Engineer: The target is an integron gene cassette protein from Burkholderiaceae: MGREMTHGIESGEYWDAIEGEAVLAVEQGMDASACPYVAGSDEANYWLFTFENFRARPYVEGGGRAARAGQPITACPSGLESSLREAWEQGWRVTNDGEFRRLKDLEIEFRVTGAIRK

The starting binder is an antibody Fv: VH: EVQLVQSGAEVKKPGASVKVSCKASGYTLTDYLMHWVRQAPGQGLEWIGGIETIFDLTYYRRKFQGRVTMTADTSTSTVYMELSSLRSEDTAVYYCARAVIFIDTLKVTIDYWGQGTLVTVSS VL: DVQVTQSPSSLSASVGDRVTITCRSSQSHYSRRYRNAISWYLHKPGKAPQLLIYDASNRFSGVPDRFSGSGSGTDFTLTISSLQPEDFATYYCLQSFPISYTFGQGTKVEIK

A model of the two together, with the target as the first chain:
């Protein structure tokens, strides 16, 4: 019985599968200790990064909506764990602060904070 | 103006620990990653690890796993790297380095560096 | 882990020369969302490294037009079209995929 499975993997499938595992772990209410990869490996780093970003994404979006509605940054919901509060506030600043939003929009070109061109 | 100001040079004996600080100003600490990179005499740059300050989540190169601890104190805008069980091979200039990252995207690069901290490990 | 090898390890050149430095990674990391990022840094003794090129081919703000980058997959190149006196330094490539970082061993560019 052969092993030809590595030849059948399409470009990108490997890392997309790791992303899917991390997203599933968030959806199942697991914490970061669910990461199945060896600490310090590229796979572990990708899984953990994806896990935390996916978990934080609704709060980033909520902060952005609040900024568009003209609410102050102090409108951040009380009772959030600190990382999720910071995610909400980042979403607010990205939306409300034109310089910070421009940095995000210019990621393809990479701009230094404070060196933004109009 | 973004600045990363590191603590001063250290001389340590083998087996000791060192804790280097990096005080950030001119930006919101939790909006960025902070990395630590070192350069031993006559050697190239070597990534040690980084901390995602928003999540208090650390990423260490395997060779440093178990010997390095990175922490952040957002109230003082300061990141720390502690390296334990020092050996003579750990003699190097240690840099903190900020990376731009947005939670909802994965575009990353190092854009600002600290001035460097020389750690000398000798008997 | 990814290994990143630069070539050459050192070179001697005169002002005005075209210089080419290559960076080869042992593995390309990519997904539907993004590919591994390659950045190039200039480093002089006693100074912090300076970003030159990000995402393989984009010049960082304030970097002169003589610096250019190219490549994809596992093979990348930094080119200095006309070397200037301030360009004598050690150059590093960095491969990242989002949070995993590996520097090349460096290329020292020396005055002939």
């Amino acid at each position: 019985m052969g092993r030809e499975m590595t030849h059948g993997i399409e470009s990108g499938e490997y890392w997309d599968a790791i992303e899917g595992e991390a997203v599933l772990a968030v959806e199942q209410g697991m914490d970061a200790s669910a990461c199945p990869y060896v600490a310090g490996s590229d796979e572990a780093n990708y899984w953990l990064f994806t896990f935390e970003n996916f978990r934080a994404r609704p709060y980033v979006e909520g902060g952005g909506r609040a900024a568009r509605a003209g609410q102050p940054i102090t409108a951040c919901p009380s009772g959030l764990e600190s990382s999720l509060r910071e995610a909400w506030e980042q979403g607010w600043r990205v939306t409300n602060d034109g310089e910070f939003r421009r940095l995000k929009d210019l990621e393809i070109e990479f701009r230094v904070t404070g060196a933004i061109r109009k | 103006e973004v600045q990363l100001v590191q603590s001063g040079a250290e001389v340590k004996k083998p087996g000791a620990s060192v804790k280097v600080s990096c005080k950030a100003s001119g930006y919101t600490l939790t909006d960025y990653l902070m990395h630590w990179v070192r350069q031993a005499p006559g050697q190239g740059l070597e990534w040690i690890g980084g901390i995602e300050t928003i999540f208090d989540l650390t990423y260490y190169r395997r060779k440093f796993q178990g010997r390095v601890t990175m922490t952040a104190d957002t109230s003082t805008s300061t990141v720390y790297m502690e390296l334990s069980s020092l050996r003579s091979e750990d003699t190097a200039v240690y840099y903190c380095a900020r990376a731009v990252i947005f939670i909802d995207t994965l575009k990353v690069t190092i854009d600002y560096w600290g001035q460097g901290t020389l750690v000398t490990v000798s008997s | 882990d990814v290994q990143v090898t630069q070539s050459p390890s050192s070179l001697s050149a005169s002002v005005g020369d075209r210089v080419t430095i290559t960076c080869r990674s042992s593995q390309s990391h990519y997904s539907r969302r993004y590919r591994n990022a390659i950045s190039w840094y200039l480093h002089k003794p006693g100074k912090a490294p300076q970003l030159l090129i990000y995402d393989a081919s984009n010049r960082f703000s304030g970097v002169p037009d003589r610096f250019s980058g190219s490549g994809s997959g596992t093979d990348f190149t930094l080119t200095i079209s006309s070397l200037q006196p301030e360009d004598f330094a050690t150059y590093y490539c960095l491969q990242s995929f989002p949070i995993s970082y590996t520097f090349g061993q460096g290329t020292k560019v020396e005055i002939k």

Where does it sit?

Analyst: All structures and outcomes here are computed, not measured. H: and L: mark the binder's heavy and light chains, each numbered sequentially; target residues have no prefix.

The site is largely helical. In CDR-H2, H:I54 lies against E86 and A87, and H:F55 against E52, A56 and S83. CDR-L3 meets the aromatic residues W15, Y46 and F49, while CDR-L1 reaches W15 and the acidic D16 and E19.

Engineer: Give me a call on F to N at position H:55: keep, cut, or indifferent?

Analyst: Cut; predicted binding is far worse. The ring rests on E52, A56 and S83, a surface that small, polar asparagine probably cannot cover. The mutant has no reliable pose, so its contacts are unknown.

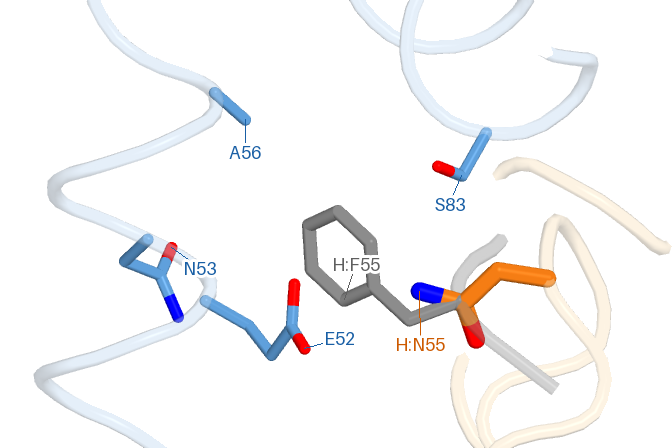
F to N at H:55 overlaid on the baseline pose, with the old side chain gray, the new one orange, and target residues including E52, A56 and S83 blue. The close-ups each come from a single predicted structure, whose polar contacts are dashed; some don't hold up in repeat predictions, and the text doesn't count them.

Engineer: Does F to Y at position H:55 sacrifice binding strength?

Analyst: Yes, a large loss is predicted, with no dependable placement. Tyrosine keeps the ring, so aromaticity alone is insufficient. Its hydroxyl may be crowded or costly to bury here.

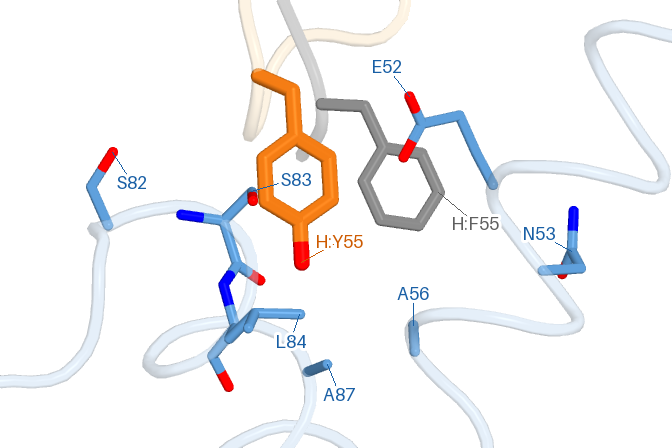
F to Y at H:55, overlaid near E52, A56 and S83.

Engineer: Is a mutant with R to A at L:33, F to I at L:60 and I to L at L:99 worth pursuing?

Analyst: No, it is expected to bind far worse, and its pose is uncertain. Alanine cannot keep L:R33's salt bridge to E19, though it also removes a positive charge near R57. L:I99 normally touches N45 and F49, while L:F60 has no stable contact. No single change can be blamed.

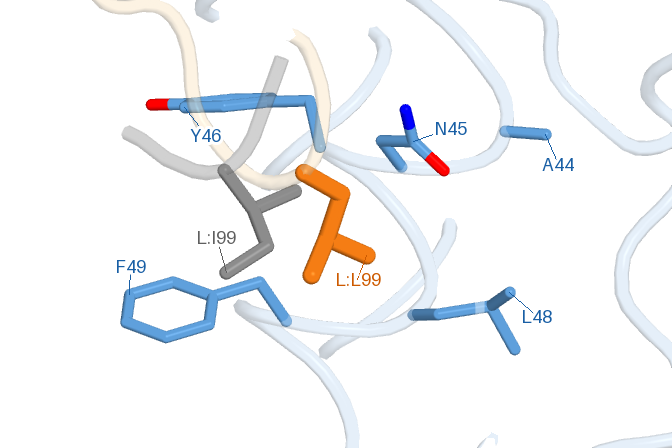
I to L at L:99, overlaid near N45, Y46 and F49.

Engineer: Could I to T at H:54, Y to N at L:30 and F to I at L:97 boost binding?

Analyst: No, modelled binding drops sharply, leaving no clear pose. In the baseline, H:I54 meets E86 and A87, L:Y30 meets S11 and G12, and L:F97 meets W15 and Y46. Shrinking all three plausibly strips packing from both chains.

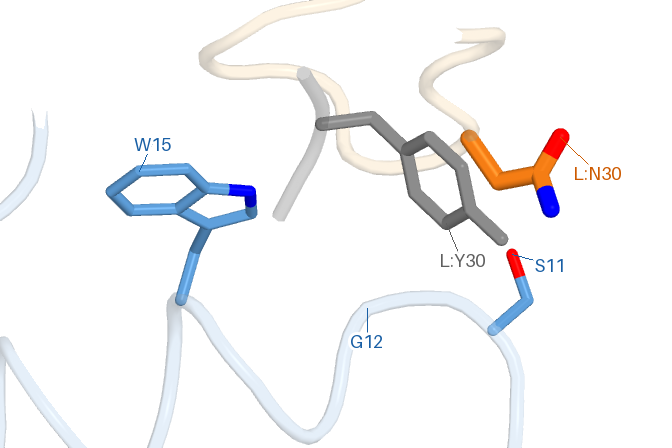
Y to N at L:30, overlaid near S11, G12 and W15.

Engineer: Would P to N at position L:98 bind weaker than the baseline, or stronger?

Analyst: Much weaker, by prediction, and the mutant cannot be placed reliably. Proline sits against Y46 and F49. Asparagine probably suits those rings less well and may loosen the loop.

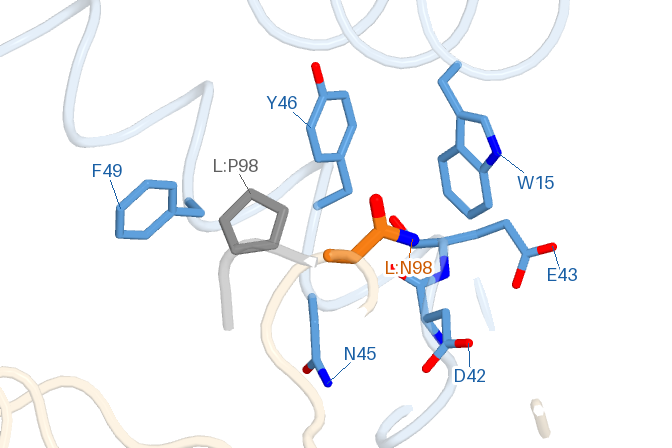
P to N at L:98, overlaid near Y46 and F49.

Engineer: If I to N at position H:54 were adopted, would it be worth keeping?

Analyst: No, computed binding declines steeply, with no settled pose. Isoleucine's contact with E86 and A87 likely depends on nonpolar surface, which even glutamate offers along its stem. An amide would match that poorly.

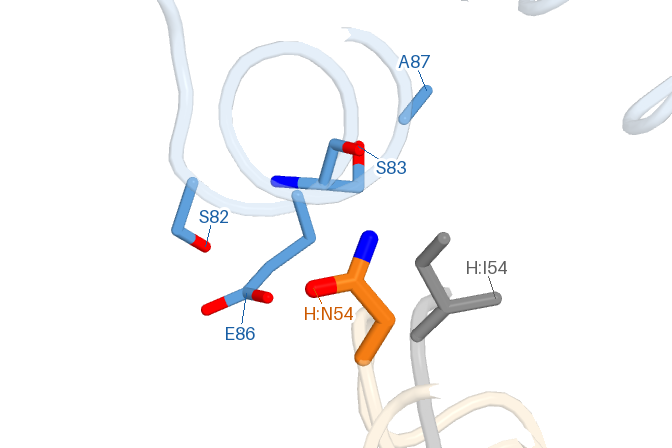
I to N at H:54, overlaid near E86 and A87.

Engineer: Keep, cut, or indifferent on S to D at position L:31?

Analyst: Cut; predicted binding worsens greatly, and the new contacts are uncertain. Serine lies against W15. Aspartate would bring negative charge close to D16 and E19, so repulsion is a reasonable explanation.

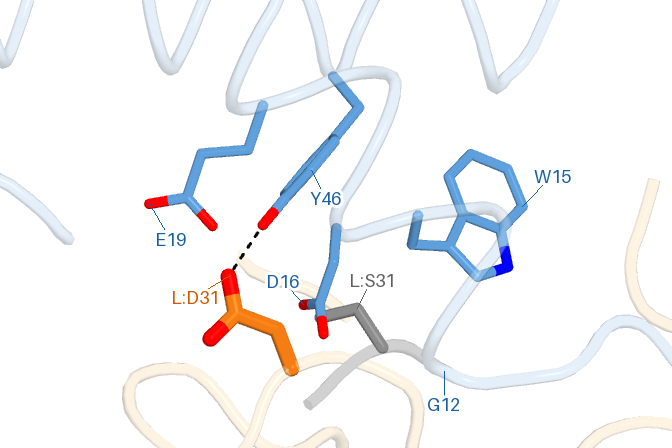
S to D at L:31, with W15, D16 and E19.

Engineer: Does combining I to F at H:54, L to E at H:57 and I to V at L:99 sacrifice strength?

Analyst: Yes, heavily, in the prediction, and no trustworthy pose emerges. H:L57 leans on E52, which could repel a glutamate. Phenylalanine adds bulk beside E86 and A87, and valine offers less to N45 and F49. Any of these might contribute.

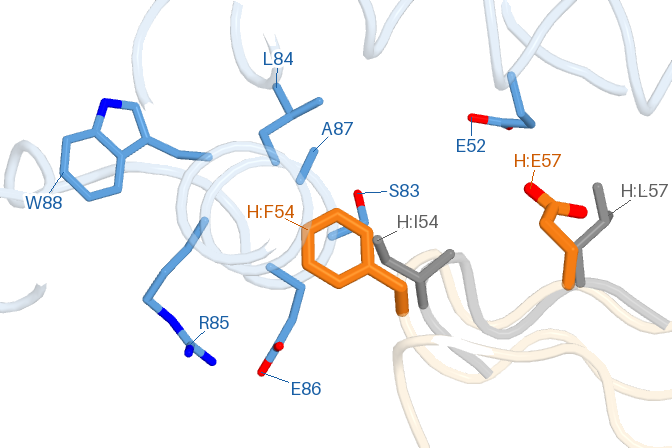
I to F at H:54 and L to E at H:57, overlaid near E52, E86 and A87.

Engineer: Is R to K at position L:32 worth pursuing?

Analyst: Yes, it is predicted to bind better and becomes the baseline. Lysine keeps the packing and backbone hydrogen bond with D16 but loses arginine's salt bridge. The binder shifts: L:S31 gains a hydrogen bond to E19, L:I99 reaches D42, and L:F97 leaves W15. The benefit may come from that repositioning.

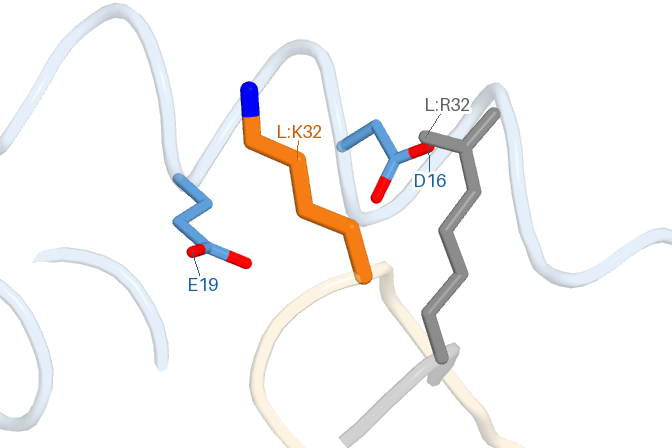
R to K at L:32, with D16 and E19.

Engineer: Could P to E at position L:98 strengthen binding?

Analyst: No, expected binding falls a long way, without a credible pose. Proline rests on F49 in this baseline. Both glutamate and asparagine fare badly, suggesting a need for proline's nonpolar ring, its backbone constraint, or both.

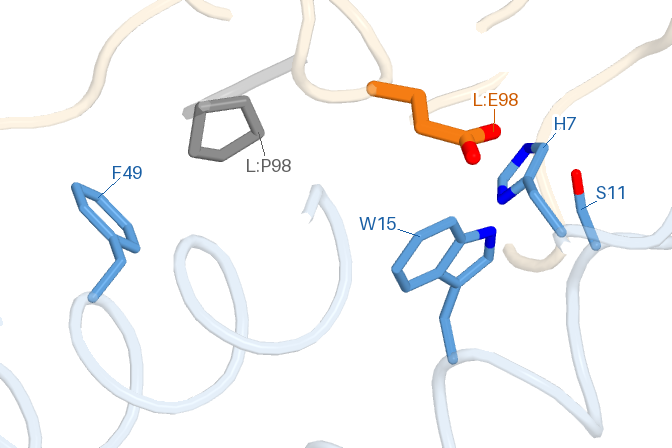
P to E at L:98, overlaid near W15 and F49.

Engineer: Weaker or stronger with I to F at H:54, I to V at H:101 and D to E at H:104?

Analyst: Far weaker, as modelled. H:F54 still touches E86 and A87, but H:V101 loses isoleucine's packing against F49 and R111. H:104 goes from grazing K118 to grazing R57. As the pose moves, H:E52 loses its hydrogen bond to N53 and L:F97 leaves Y46. These losses may explain the drop, but cannot be pinned on one change.

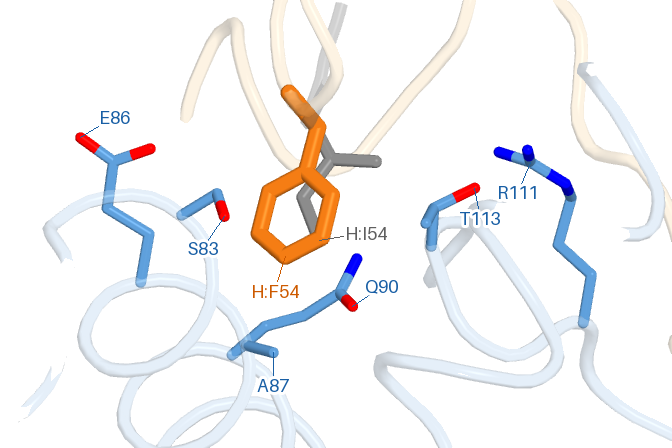
I to F at H:54, with E86, A87 and Q90.

Engineer: Would H to N at position L:29 be worth keeping?

Analyst: Yes, predicted binding improves greatly, making this the baseline. Histidine only brushes S11 and asparagine only brushes G12, so local contacts explain little. In the shifted pose, H:T28 hydrogen-bonds to R93, H:D31 gains a backbone hydrogen bond with Q90, and H:D104 meets R111. These may outweigh L:S31's lost hydrogen bonds to E19 and Y46.

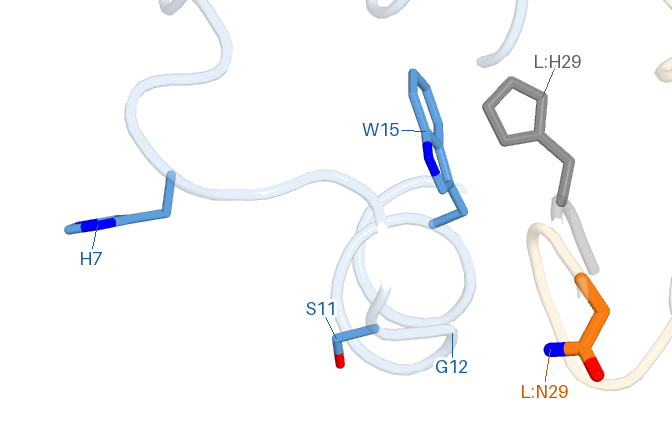
H to N at L:29, with S11, G12 and W15.

Engineer: What is your call on E to Q at H:52, I to Y at H:103 and Y to F at L:30?

Analyst: Keep; computed binding improves, and all three enter the baseline. H:Q52 retains the hydrogen bond to N53 but leaves F49. H:103 gives up backbone pairing with R111 and V112 and packing on V112 and T113. As tyrosine, it lies against N53, R57 and V60, with a hydrogen bond to N53 and a backbone hydrogen bond with R57.

L:30 trades W15 for a glancing contact with G12, and the pose adjusts, bringing H:I101 onto N53. Fuller coverage around N53 may be the advantage, though the credit belongs to the set.

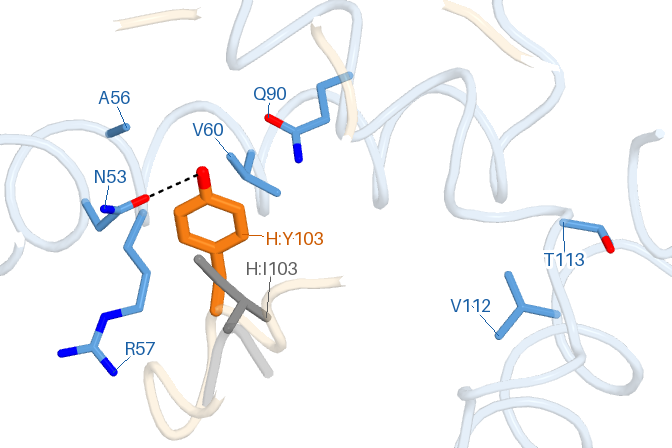
I to Y at H:103, with N53, R57, V60 and V112.

Engineer: Do Q to L at H:52, I to F at H:101 and N to R at L:29 cost binding strength?

Analyst: Yes, predicted strength falls. H:L52 exchanges the N53 hydrogen bond for packing on F49. H:F101 merely skims N53 and Q90, whereas isoleucine sits against F49 and N53. With the pose displaced, H:Y103 loses its N53 hydrogen bond and R57 packing, and H:V108 leaves F49.

There are gains: L:29 goes from faint contacts to packing on W15 and a salt bridge with D42, H:R98 pairs with E99, and H:L106 meets F49. They apparently cannot offset the losses around N53.

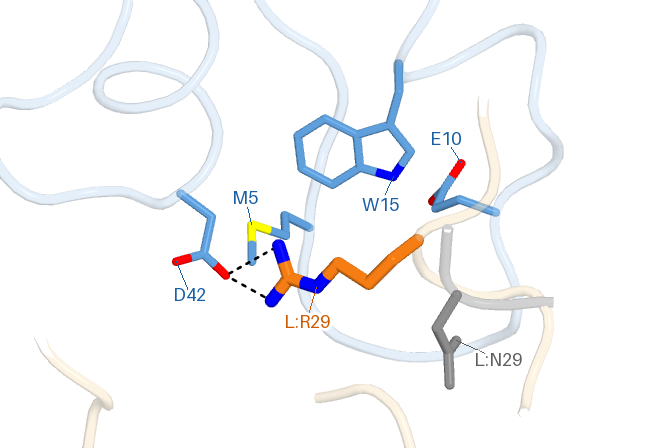
N to R at L:29, with W15 and D42.

Engineer: Is I to L at position L:99 worth pursuing alone?

Analyst: Not for binding; the prediction is about level, so the baseline stays. Isoleucine touches W15, D42, N45 and Y46, while leucine keeps only N45. A new salt bridge from H:R98 to E99 may compensate.

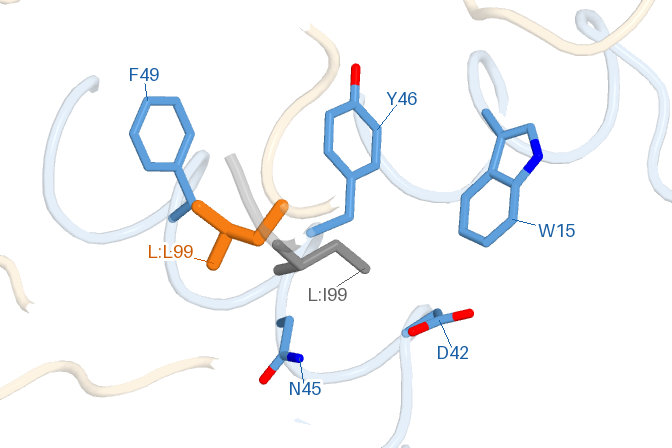
I to L at L:99, with W15, D42, N45 and Y46.

Engineer: Could K to R at position L:32 boost binding?

Analyst: No, it is expected to stay roughly level, and lysine remains. Arginine keeps the backbone hydrogen bond and restores the D16 salt bridge as the pose shifts. Lysine's earlier advantage therefore seems to depend on the surrounding sequence.

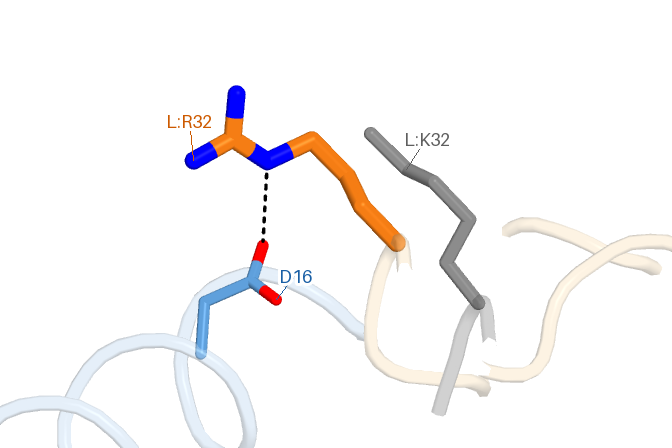
K to R at L:32, with D16.

Engineer: Which design ranks best overall?

Analyst: The one carrying H:Q52, H:Y103, L:N29, L:F30 and L:K32, predicted to bind far better than the start, with a confidently modelled interface: VH: EVQLVQSGAEVKKPGASVKVSCKASGYTLTDYLMHWVRQAPGQGLEWIGGIQTIFDLTYYRRKFQGRVTMTADTSTSTVYMELSSLRSEDTAVYYCARAVIFYDTLKVTIDYWGQGTLVTVSS VL: DVQVTQSPSSLSASVGDRVTITCRSSQSNFSKRYRNAISWYLHKPGKAPQLLIYDASNRFSGVPDRFSGSGSGTDFTLTISSLQPEDFATYYCLQSFPISYTFGQGTKVEIK

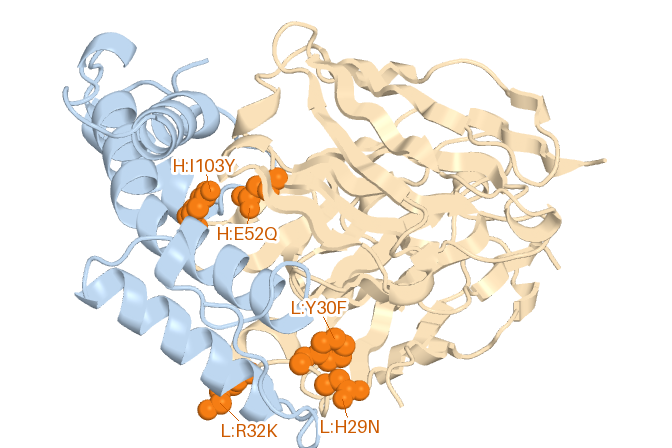
The whole final complex, with the target pale blue, the binder pale orange, and side chains that differ from the start as orange spheres.

Engineer: What does this target want from a binder?

Analyst: The predictions favor closely fitted nonpolar side chains: phenylalanine at H:55 against E52, A56 and S83, isoleucine at H:54 against E86 and A87, and proline at L:98 against Y46 and F49. L:F97 and L:I99 cover more of that aromatic patch, with leucine tolerated at L:99 in the best design.

Around N53, they favor the neutral hydrogen-bonding pair H:Q52 and H:Y103 beside H:I101, although that evidence comes from combined changes. CDR-L1 does well with small, neutral L:N29 and L:S31, and either lysine or arginine at L:32. Salt bridges join L:R33 to E19, H:D31 to R93, H:R62 to D42 and H:D104 to R102.

They disfavor asparagine at H:54 or H:55, a ring hydroxyl at H:55, polar replacements for L:P98, and aspartate at L:31. An added salt bridge does not assure better predicted binding, so judge each change across the whole interface.